# Substitutions in a minibinder against a TolB N-terminal domain-containing protein

The target is a TolB N-terminal domain-containing protein from the Bacteroidota/Chlorobiota group.

Target sequence: MKKFAVIFVLSFIFCNYFSYSQPSGQIRVAVLPFENADGRMEFNTWSYKIQDSLTKYLKARDSEEYNYCVVPMDSIEAVLAEMNIDPTSPEYESDMWKAVEKLKCSRVIMGNFNVRGGKFLINCYIYIVDYKLADPRYQVKDIFKDMDKIYEAVPEIGNKLRPALLEKTQ

Starting binder, 81 residues: SVEEEFRRLLDKFKDNPLEDISDDDKRQLVRLYIDLLKNGELKNASDLSIDDQVVLVRALYALRDIDDPLIEEFKEVQRQQ

The two are predicted to dock like this:
């Protein structure tokens, strides 16, 4: 009786332990509004247009694969608005870290653009939330696009940054 | 000063391959960054250029790969920011 009860208890503990020893969870990534580094207000909507397109692209690339979870744009907008964080502000890059803690994500994607001669010059980085620093292995620099081709930058950015989202988190 | 030594060490990392830089120098770079955050000379990473952030993350990755306990200390400092 005692030996049987001990075996039964150990089997139960082992099964529960085995079930809870699964690999680390899915990466949760937030794509923030892009900084308008040009400064002209007529281009401010592109901060959100690039954000939206890249969010949708990354979600579609992982459709039914479940490698990562993309934070909904409405959640990001609500947090930025609650904290009065302005993507057009010179302090945006510094202030975004206050919002990121509320987003419960392990990766943040944010970039910037300038407009020169009617063309967009686009940069994008992926940040490691635990370090609050940009990941040097996955950088997208100097994408140069005509005004009618800005959305073509989105798959270029998404494809270059996606490998960072396939890594395990701890 | 802490800031002067931090900038000197950043320059060393930029001028040399990472494999030629000692683990002690990698630890020192990270500790100096922590000190600058704690004493208020840096608000956060936005006070660093992307190139400086690249250097710092390369040091952090190298220390993580050897399971250096400084990595957990660094993460804790970031949580308190």
């Amino acid at each position: 009786m005692k030996k049987f009860a001990v075996i039964f208890v150990l089997s139960f503990i082992f099964c529960n332990y085995f079930s809870y020893s699964q690999p680390s969870g899915q990466i949760r990534v937030a794509v923030l509004p892009f900084e308008n580094a040009d400064g002209r207000m007529e281009f401010n909507t592109w901060s959100y247009k690039i954000q939206d397109s890249l969010t949708k692209y990354l979600k579609a690339r992982d459709s039914e694969e479940y490698n990562y979870c993309v934070v909904p744009m409405d959640s990001i907008e609500a947090v930025l608005a609650e904290m009065n964080i302005d993507p057009t502000s010179p302090e945006y890059e510094s202030d975004m870290w206050k919002a990121v803690e509320k987003l419960k994500c392990s990766r943040v994607i944010m970039g910037n653009f300038n407009v020169r001669g009617g063309k967009f010059l686009i940069n994008c980085y992926i940040y490691i939330v635990d370090y609050k620093l940009a990941d040097p292995r996955y950088q997208v620099k100097d994408i140069f696009k005509d005004m009618d081709k800005i959305y073509e930058a989105v798959p270029e950015i998404g494809n270059k940054l996606r490998p960072a989202l396939l890594e395990k988190t701890q | 000063s802490v800031e002067e030594e931090f900038r000197r060490l950043l320059d060393k990392f930029k001028d040399n391959p990472l494999e030629d830089i000692s683990d002690d120098d990698k630890r020192q770079l990270v500790r100096l960054y922590i000190d600058l955050l704690k004493n208020g000379e840096l608000k956060n990473a936005s006070d660093l250029s992307i190139d400086d952030q690249v250097v710092l993350v390369r040091a952090l990755y190298a220390l993580r790969d050897i399971d250096d306990p400084l990595i957990e200390e660094f993460k804790e400092v970031q949580r308190q920011q």

All structures and outcomes below are computed predictions, unverified by experiment.

## 1. Q53E/Y61N/R64P/Q78T

Once Q53E/Y61N/R64P/Q78T is made, the predicted interaction is severely undermined, and no reliable pose emerges. In the starting binder, Tyr61 lies against target Ile128, Tyr131, Pro136 and Arg137 and hydrogen-bonds to Asp135 and Arg137. Asparagine is probably too short to do the same, while proline at 64 may distort helix 3. The start remains the working design.

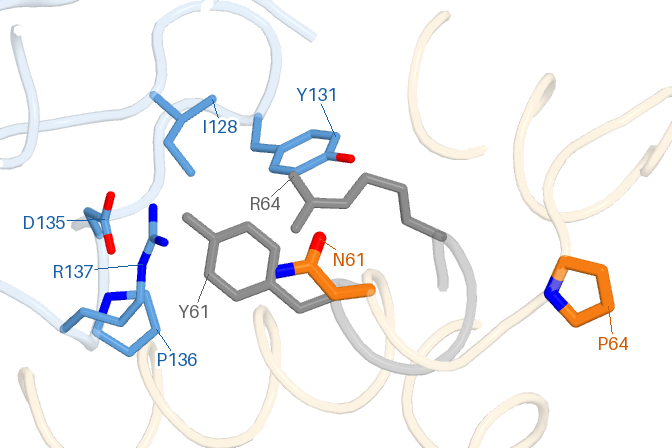
Y61N and R64P near target Ile128, Tyr131 and Asp135 to Arg137, with old side chains gray, new ones orange and target residues blue. Each close-up shows one of several predicted models, with close polar atoms joined by dashes; the text follows the consensus of the predictions, so the two can differ.

## 2. R58K/L60F/F74L/Q81I

Carrying R58K/L60F/F74L/Q81I, the binder is predicted to bind far less readily and cannot be placed with confidence. In the working design, Leu60 and Phe74 both rest on target Tyr131. Enlarging one and shrinking the other may spoil their joint fit around that ring.

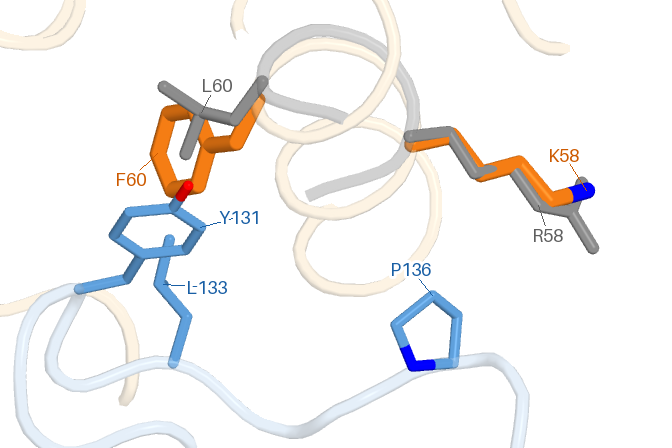
L60F and R58K, laid onto the earlier pose, beside target Tyr131, Leu133 and Pro136.

## 3. Y33D/V54I/L56H/Q81N

Consider Y33D/V54I/L56H/Q81N. Relative to the working design, predicted affinity is lowered. Binder Ile54 and His56 keep their predecessors' contacts with target Pro136 and Leu133, but histidine is plausibly too polar a partner for leucine. Elsewhere, binder Asn44 loses its hydrogen bond to target Ser94, and binder Asp51 its salt bridge to Lys141.

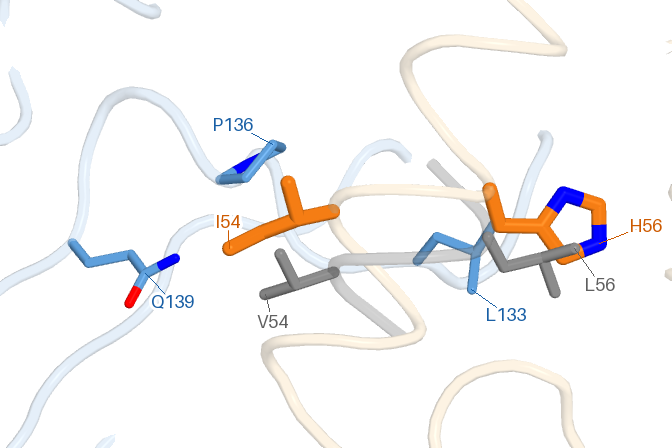
V54I and L56H with target Leu133, Pro136 and Gln139.

## 4. L56K/V57I/Y61F/I71A

L56K/V57I/Y61F/I71A greatly weakens modelled binding and leaves the pose uncertain. Lysine brings a charge to the binder position that covered target Leu133, and phenylalanine lacks the hydroxyl that lets the Tyr61 side chain form hydrogen bonds. Either could be costly, as could extra bulk at 57.

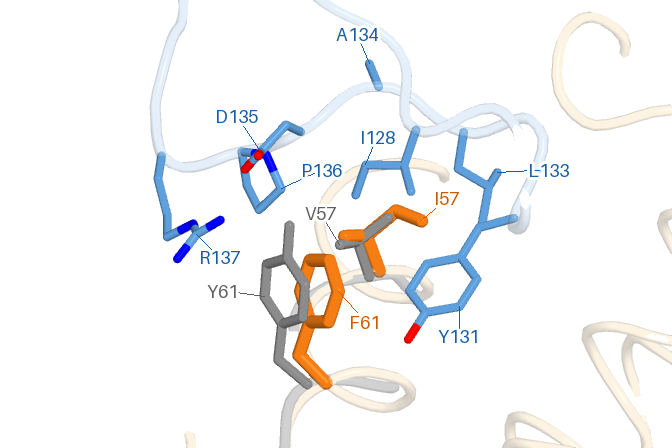
Y61F and V57I, laid onto the earlier pose, among target Ile128, Tyr131 and Leu133 to Arg137.

## 5. Y33K/Y61H/I71H/Q78F

In silico, the affinity of Y33K/Y61H/I71H/Q78F declines relative to the working design. Binder His61 retains only target Tyr131 among the tyrosine's partners, and Phe78 lacks the backbone hydrogen bond that Gln78 makes to target Lys132. His71 gains a hydrogen bond to Tyr131, apparently too little to compensate.

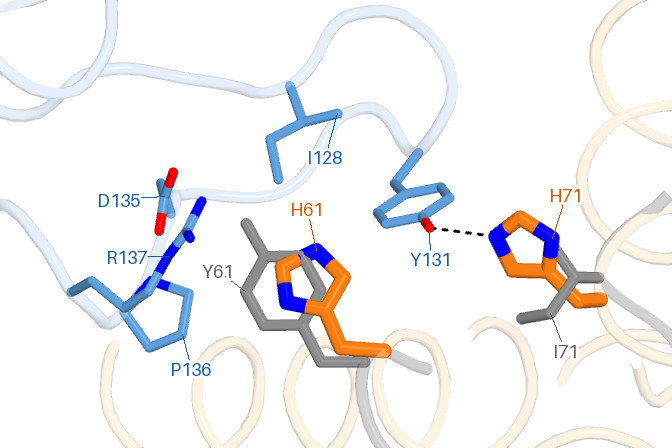
Y61H and I71H near target Ile128, Tyr131 and Asp135 to Arg137.

## 6. V54Q/R58E/I71V/Q78A

With V54Q/R58E/I71V/Q78A, the binder is predicted to bind much more tightly, and this mutant becomes the working design. Binder Val54 touched only target Pro136. Gln54 extends along Ala134, Asp135 and Pro136, and its amide hydrogen-bonds to the Asp135 backbone and to Gln139, suggesting that this edge of the site rewards a longer, polar side chain.

Binder Glu58 still meets Pro136, Val71 settles against Tyr131, and Ala78 keeps the backbone bond to Lys132. Binder Ile50 also reaches target Tyr127 and Ala134, and Val57 reaches Tyr131. Gln54 offers the clearest explanation, but the four substitutions are not tested separately.

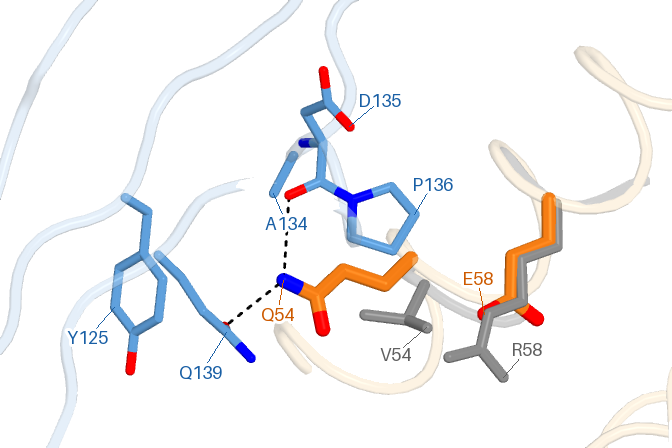
V54Q and R58E with target Tyr125, Ala134, Asp135, Pro136 and Gln139.

## 7. N16I/N39T/Y61D/R64E

Once N16I/N39T/Y61D/R64E is introduced, the modelled interaction is much weaker than in the new working design. Binder positions 16 and 39 make no lasting target contact. Asp61 only grazes target Tyr131 and Arg137, surrendering the tyrosine's packing and hydrogen bonds. A new bond from binder Glu64 to Tyr131 does not appear to offset this.

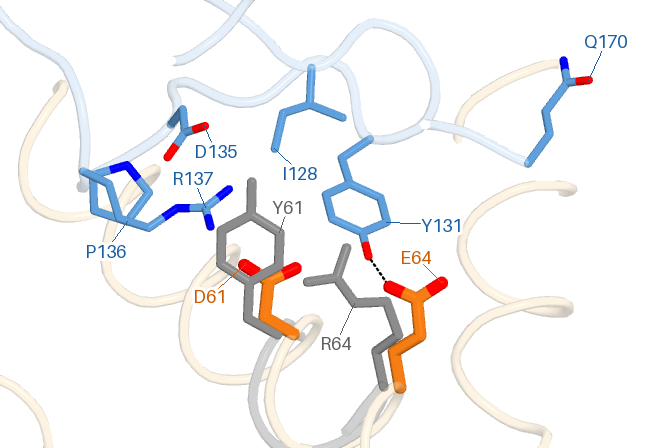
Y61D and R64E near target Ile128, Tyr131, Asp135, Pro136 and Arg137.

## 8. N44Q/A45G/A78H/Q81F

Bearing N44Q/A45G/A78H/Q81F, the binder is expected to bind far less readily. Lengthening binder Asn44 to glutamine trades its hydrogen bond with target Ser94 for contact with Glu93. Binder Ser46 also leaves Ser94, and Ile50 leaves target Tyr127 and Ala134. Although His78 adds a bond to the Tyr131 backbone, the losses around the binder's loop seem to matter more.

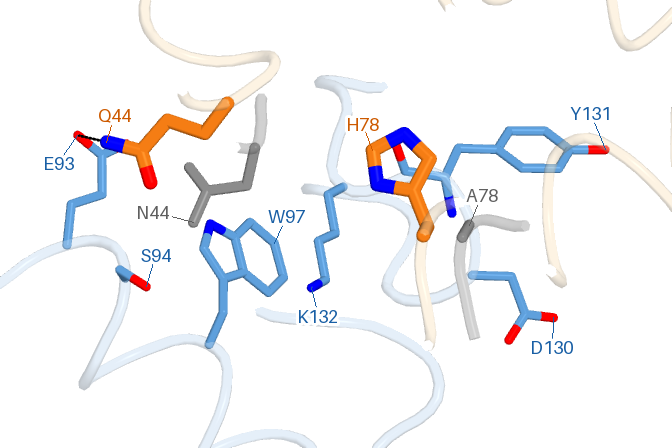
A78H and N44Q with target Glu93, Ser94, Trp97 and Asp130 to Lys132.

## 9. K43A/V57E/L60I/R79Y

Consider K43A/V57E/L60I/R79Y. Predicted affinity drops sharply, with no dependable pose. In the working design, Val57 sits among target Ile128, Tyr131, Leu133 and Pro136. Glutamate would put a charge in this largely nonpolar pocket, a likely cause, although isoleucine at 60 may also fit poorly against Tyr131.

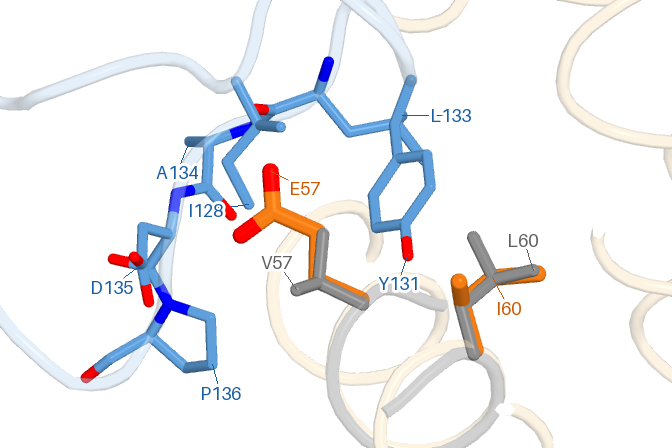
V57E and L60I, laid onto the earlier pose, among target Ile128, Tyr131 and Leu133 to Pro136.

## 10. Y61Q/A78D/R79Y/Q81Y

The predicted effect of Y61Q/A78D/R79Y/Q81Y is to weaken binding. Binder Gln61 merely brushes the tyrosine's packing partners, and Asp78 loses alanine's hold on target Tyr131 and Lys132. The new tyrosines at 79 and 81 reach target Lys132 and Lys98, respectively, but these peripheral contacts seem a poor exchange.

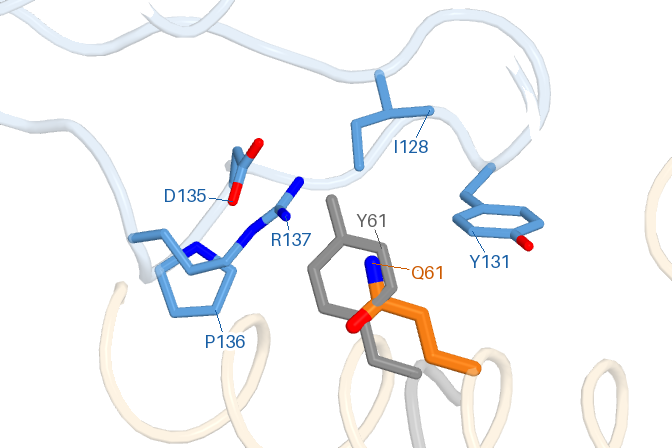
Y61Q near target Ile128, Tyr131 and Asp135 to Arg137.

## 11. N44W/Q53L/V57P/R79Y

In silico, N44W/Q53L/V57P/R79Y falls far below the working design in affinity. Binder Trp44 loses target Ser94, and Leu53 cannot reproduce glutamine's hydrogen bonds to Glu93 and the Ala134 backbone. Pro57 gives up target Ile128 and Tyr131 and may kink helix 3. Tyr79 gains a bond to target Glu101, but apparently cannot make up for three weakened sites.

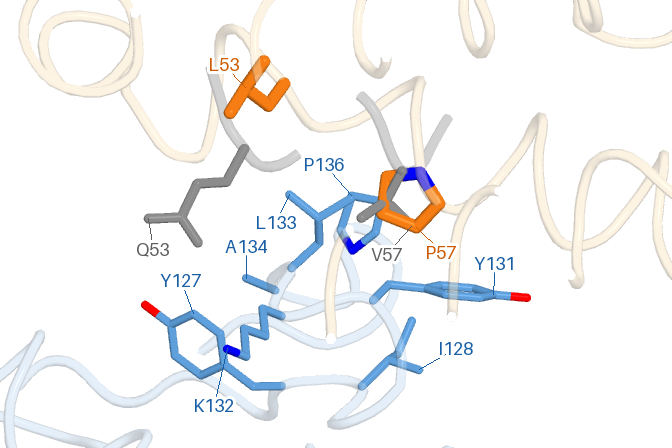
V57P and Q53L with target Tyr127, Ile128, Tyr131 to Ala134 and Pro136.

## 12. L10V/K14G/N44D/Y61D

With L10V/K14G/N44D/Y61D, the modelled binder holds the target less tightly. Binder Asp44, similar in size to asparagine, preserves the bond to target Ser94, and positions 10 and 14 stay off the interface. The visible loss is again at 61, where aspartate hardly reaches target Tyr131 and Arg137, though the substitutions in helix 1 could also affect the fold.

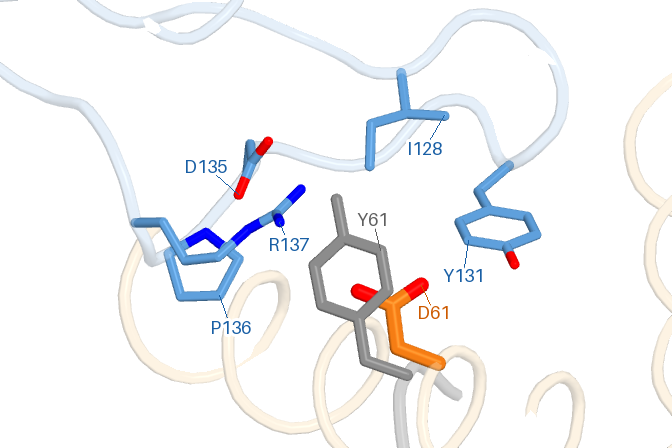
Y61D near target Ile128, Tyr131 and Asp135 to Arg137.

## 13. R64M/F74A

Once R64M/F74A is made, the predicted interaction is greatly undermined. Binder position 64 only skims target Tyr131 with either side chain. Alanine at 74 abandons phenylalanine's contacts with Tyr131 and Leu133, and binder Val57 and Tyr61 lose Tyr131 as well. The Phe74 ring therefore seems to support the whole cluster around this target tyrosine.

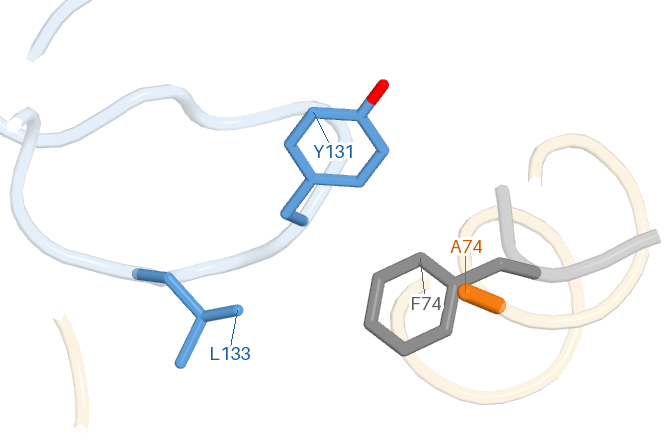
F74A beside target Tyr131 and Leu133.

## 14. I50T/Y61I/R64M/K75M

Given I50T/Y61I/R64M/K75M, the binder is predicted to bind much less readily, and its placement is unresolved. Threonine offers less nonpolar surface than binder Ile50 presents to target Tyr125, Tyr127 and Ala134. Isoleucine at 61 lacks tyrosine's ring and hydroxyl, and methionine at 75 removes a positive charge beside target Asp130. Any of these may contribute.

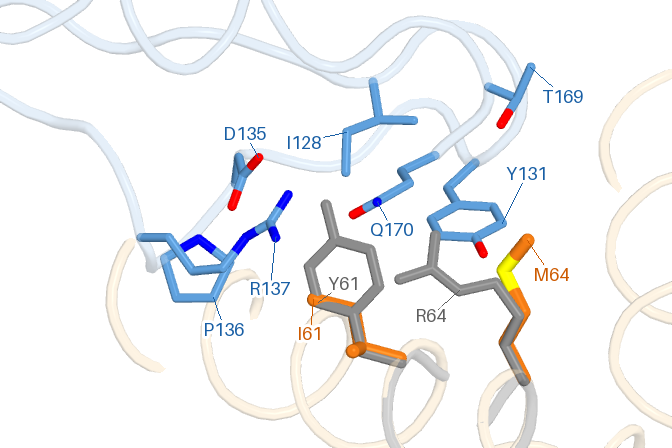
Y61I and R64M, laid onto the earlier pose, near target Ile128, Tyr131 and Asp135 to Arg137.

## 15. L18I/I34A

Consider L18I/I34A. Predicted affinity is raised, and this mutant becomes the working design. Neither binder position has a persistent target contact before or after, although binder Asn44 now rests against target Trp97. The contacts do not really explain the gain, which may reflect repacking within the binder.

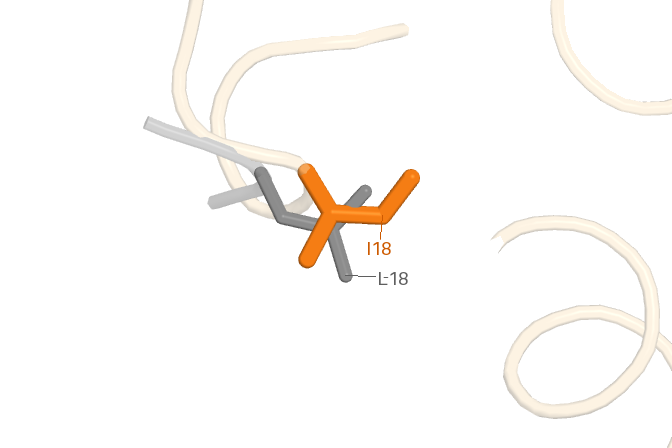
L18I, with no target residue close enough to be drawn.

## The final design

The best design combines mutants 6 and 15 as L18I/I34A/V54Q/R58E/I71V/Q78A. It is predicted to bind far better than the start, with a confidently modelled interface.

Final sequence: SVEEEFRRLLDKFKDNPIEDISDDDKRQLVRLYADLLKNGELKNASDLSIDDQQVLVEALYALRDIDDPLVEEFKEVARQQ

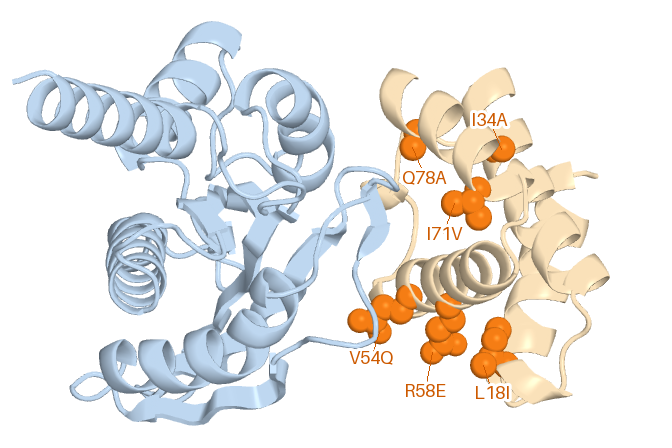
The final complex, with the target pale blue, the binder pale orange and side chains that differ from the start as orange spheres.

## What the predictions favor

Because every mutant carries several substitutions, preferences at single positions are inferences. The predictions favor a nonpolar cluster around target Tyr131 and Leu133, built from binder Leu56, Val57, Leu60 and Phe74 and bordered by small residues, Val71 and Ala78. Binder Ile50 extends the nonpolar contact to target Tyr125, Tyr127 and Ala134.

At binder position 61 they favor tyrosine, which both packs against target Ile128 and Tyr131 and hydrogen-bonds to Asp135 and Arg137. Every mutant replacing it fares worse, including the one with phenylalanine.

Around this core they favor polar side chains of suitable reach: binder Gln53 and Gln54 for the target backbone at Ala134 and Asp135, with Gln54 also reaching Gln139, Asn44 and Ser46 for target Ser94, and Lys75 for a salt bridge with target Asp130.

They disfavor charged or polar residues at binder positions 56 and 57, proline within helix 3, a smaller side chain at 74 and a larger one at 44. Added contacts at the rim do not rescue any mutant that weakens the core.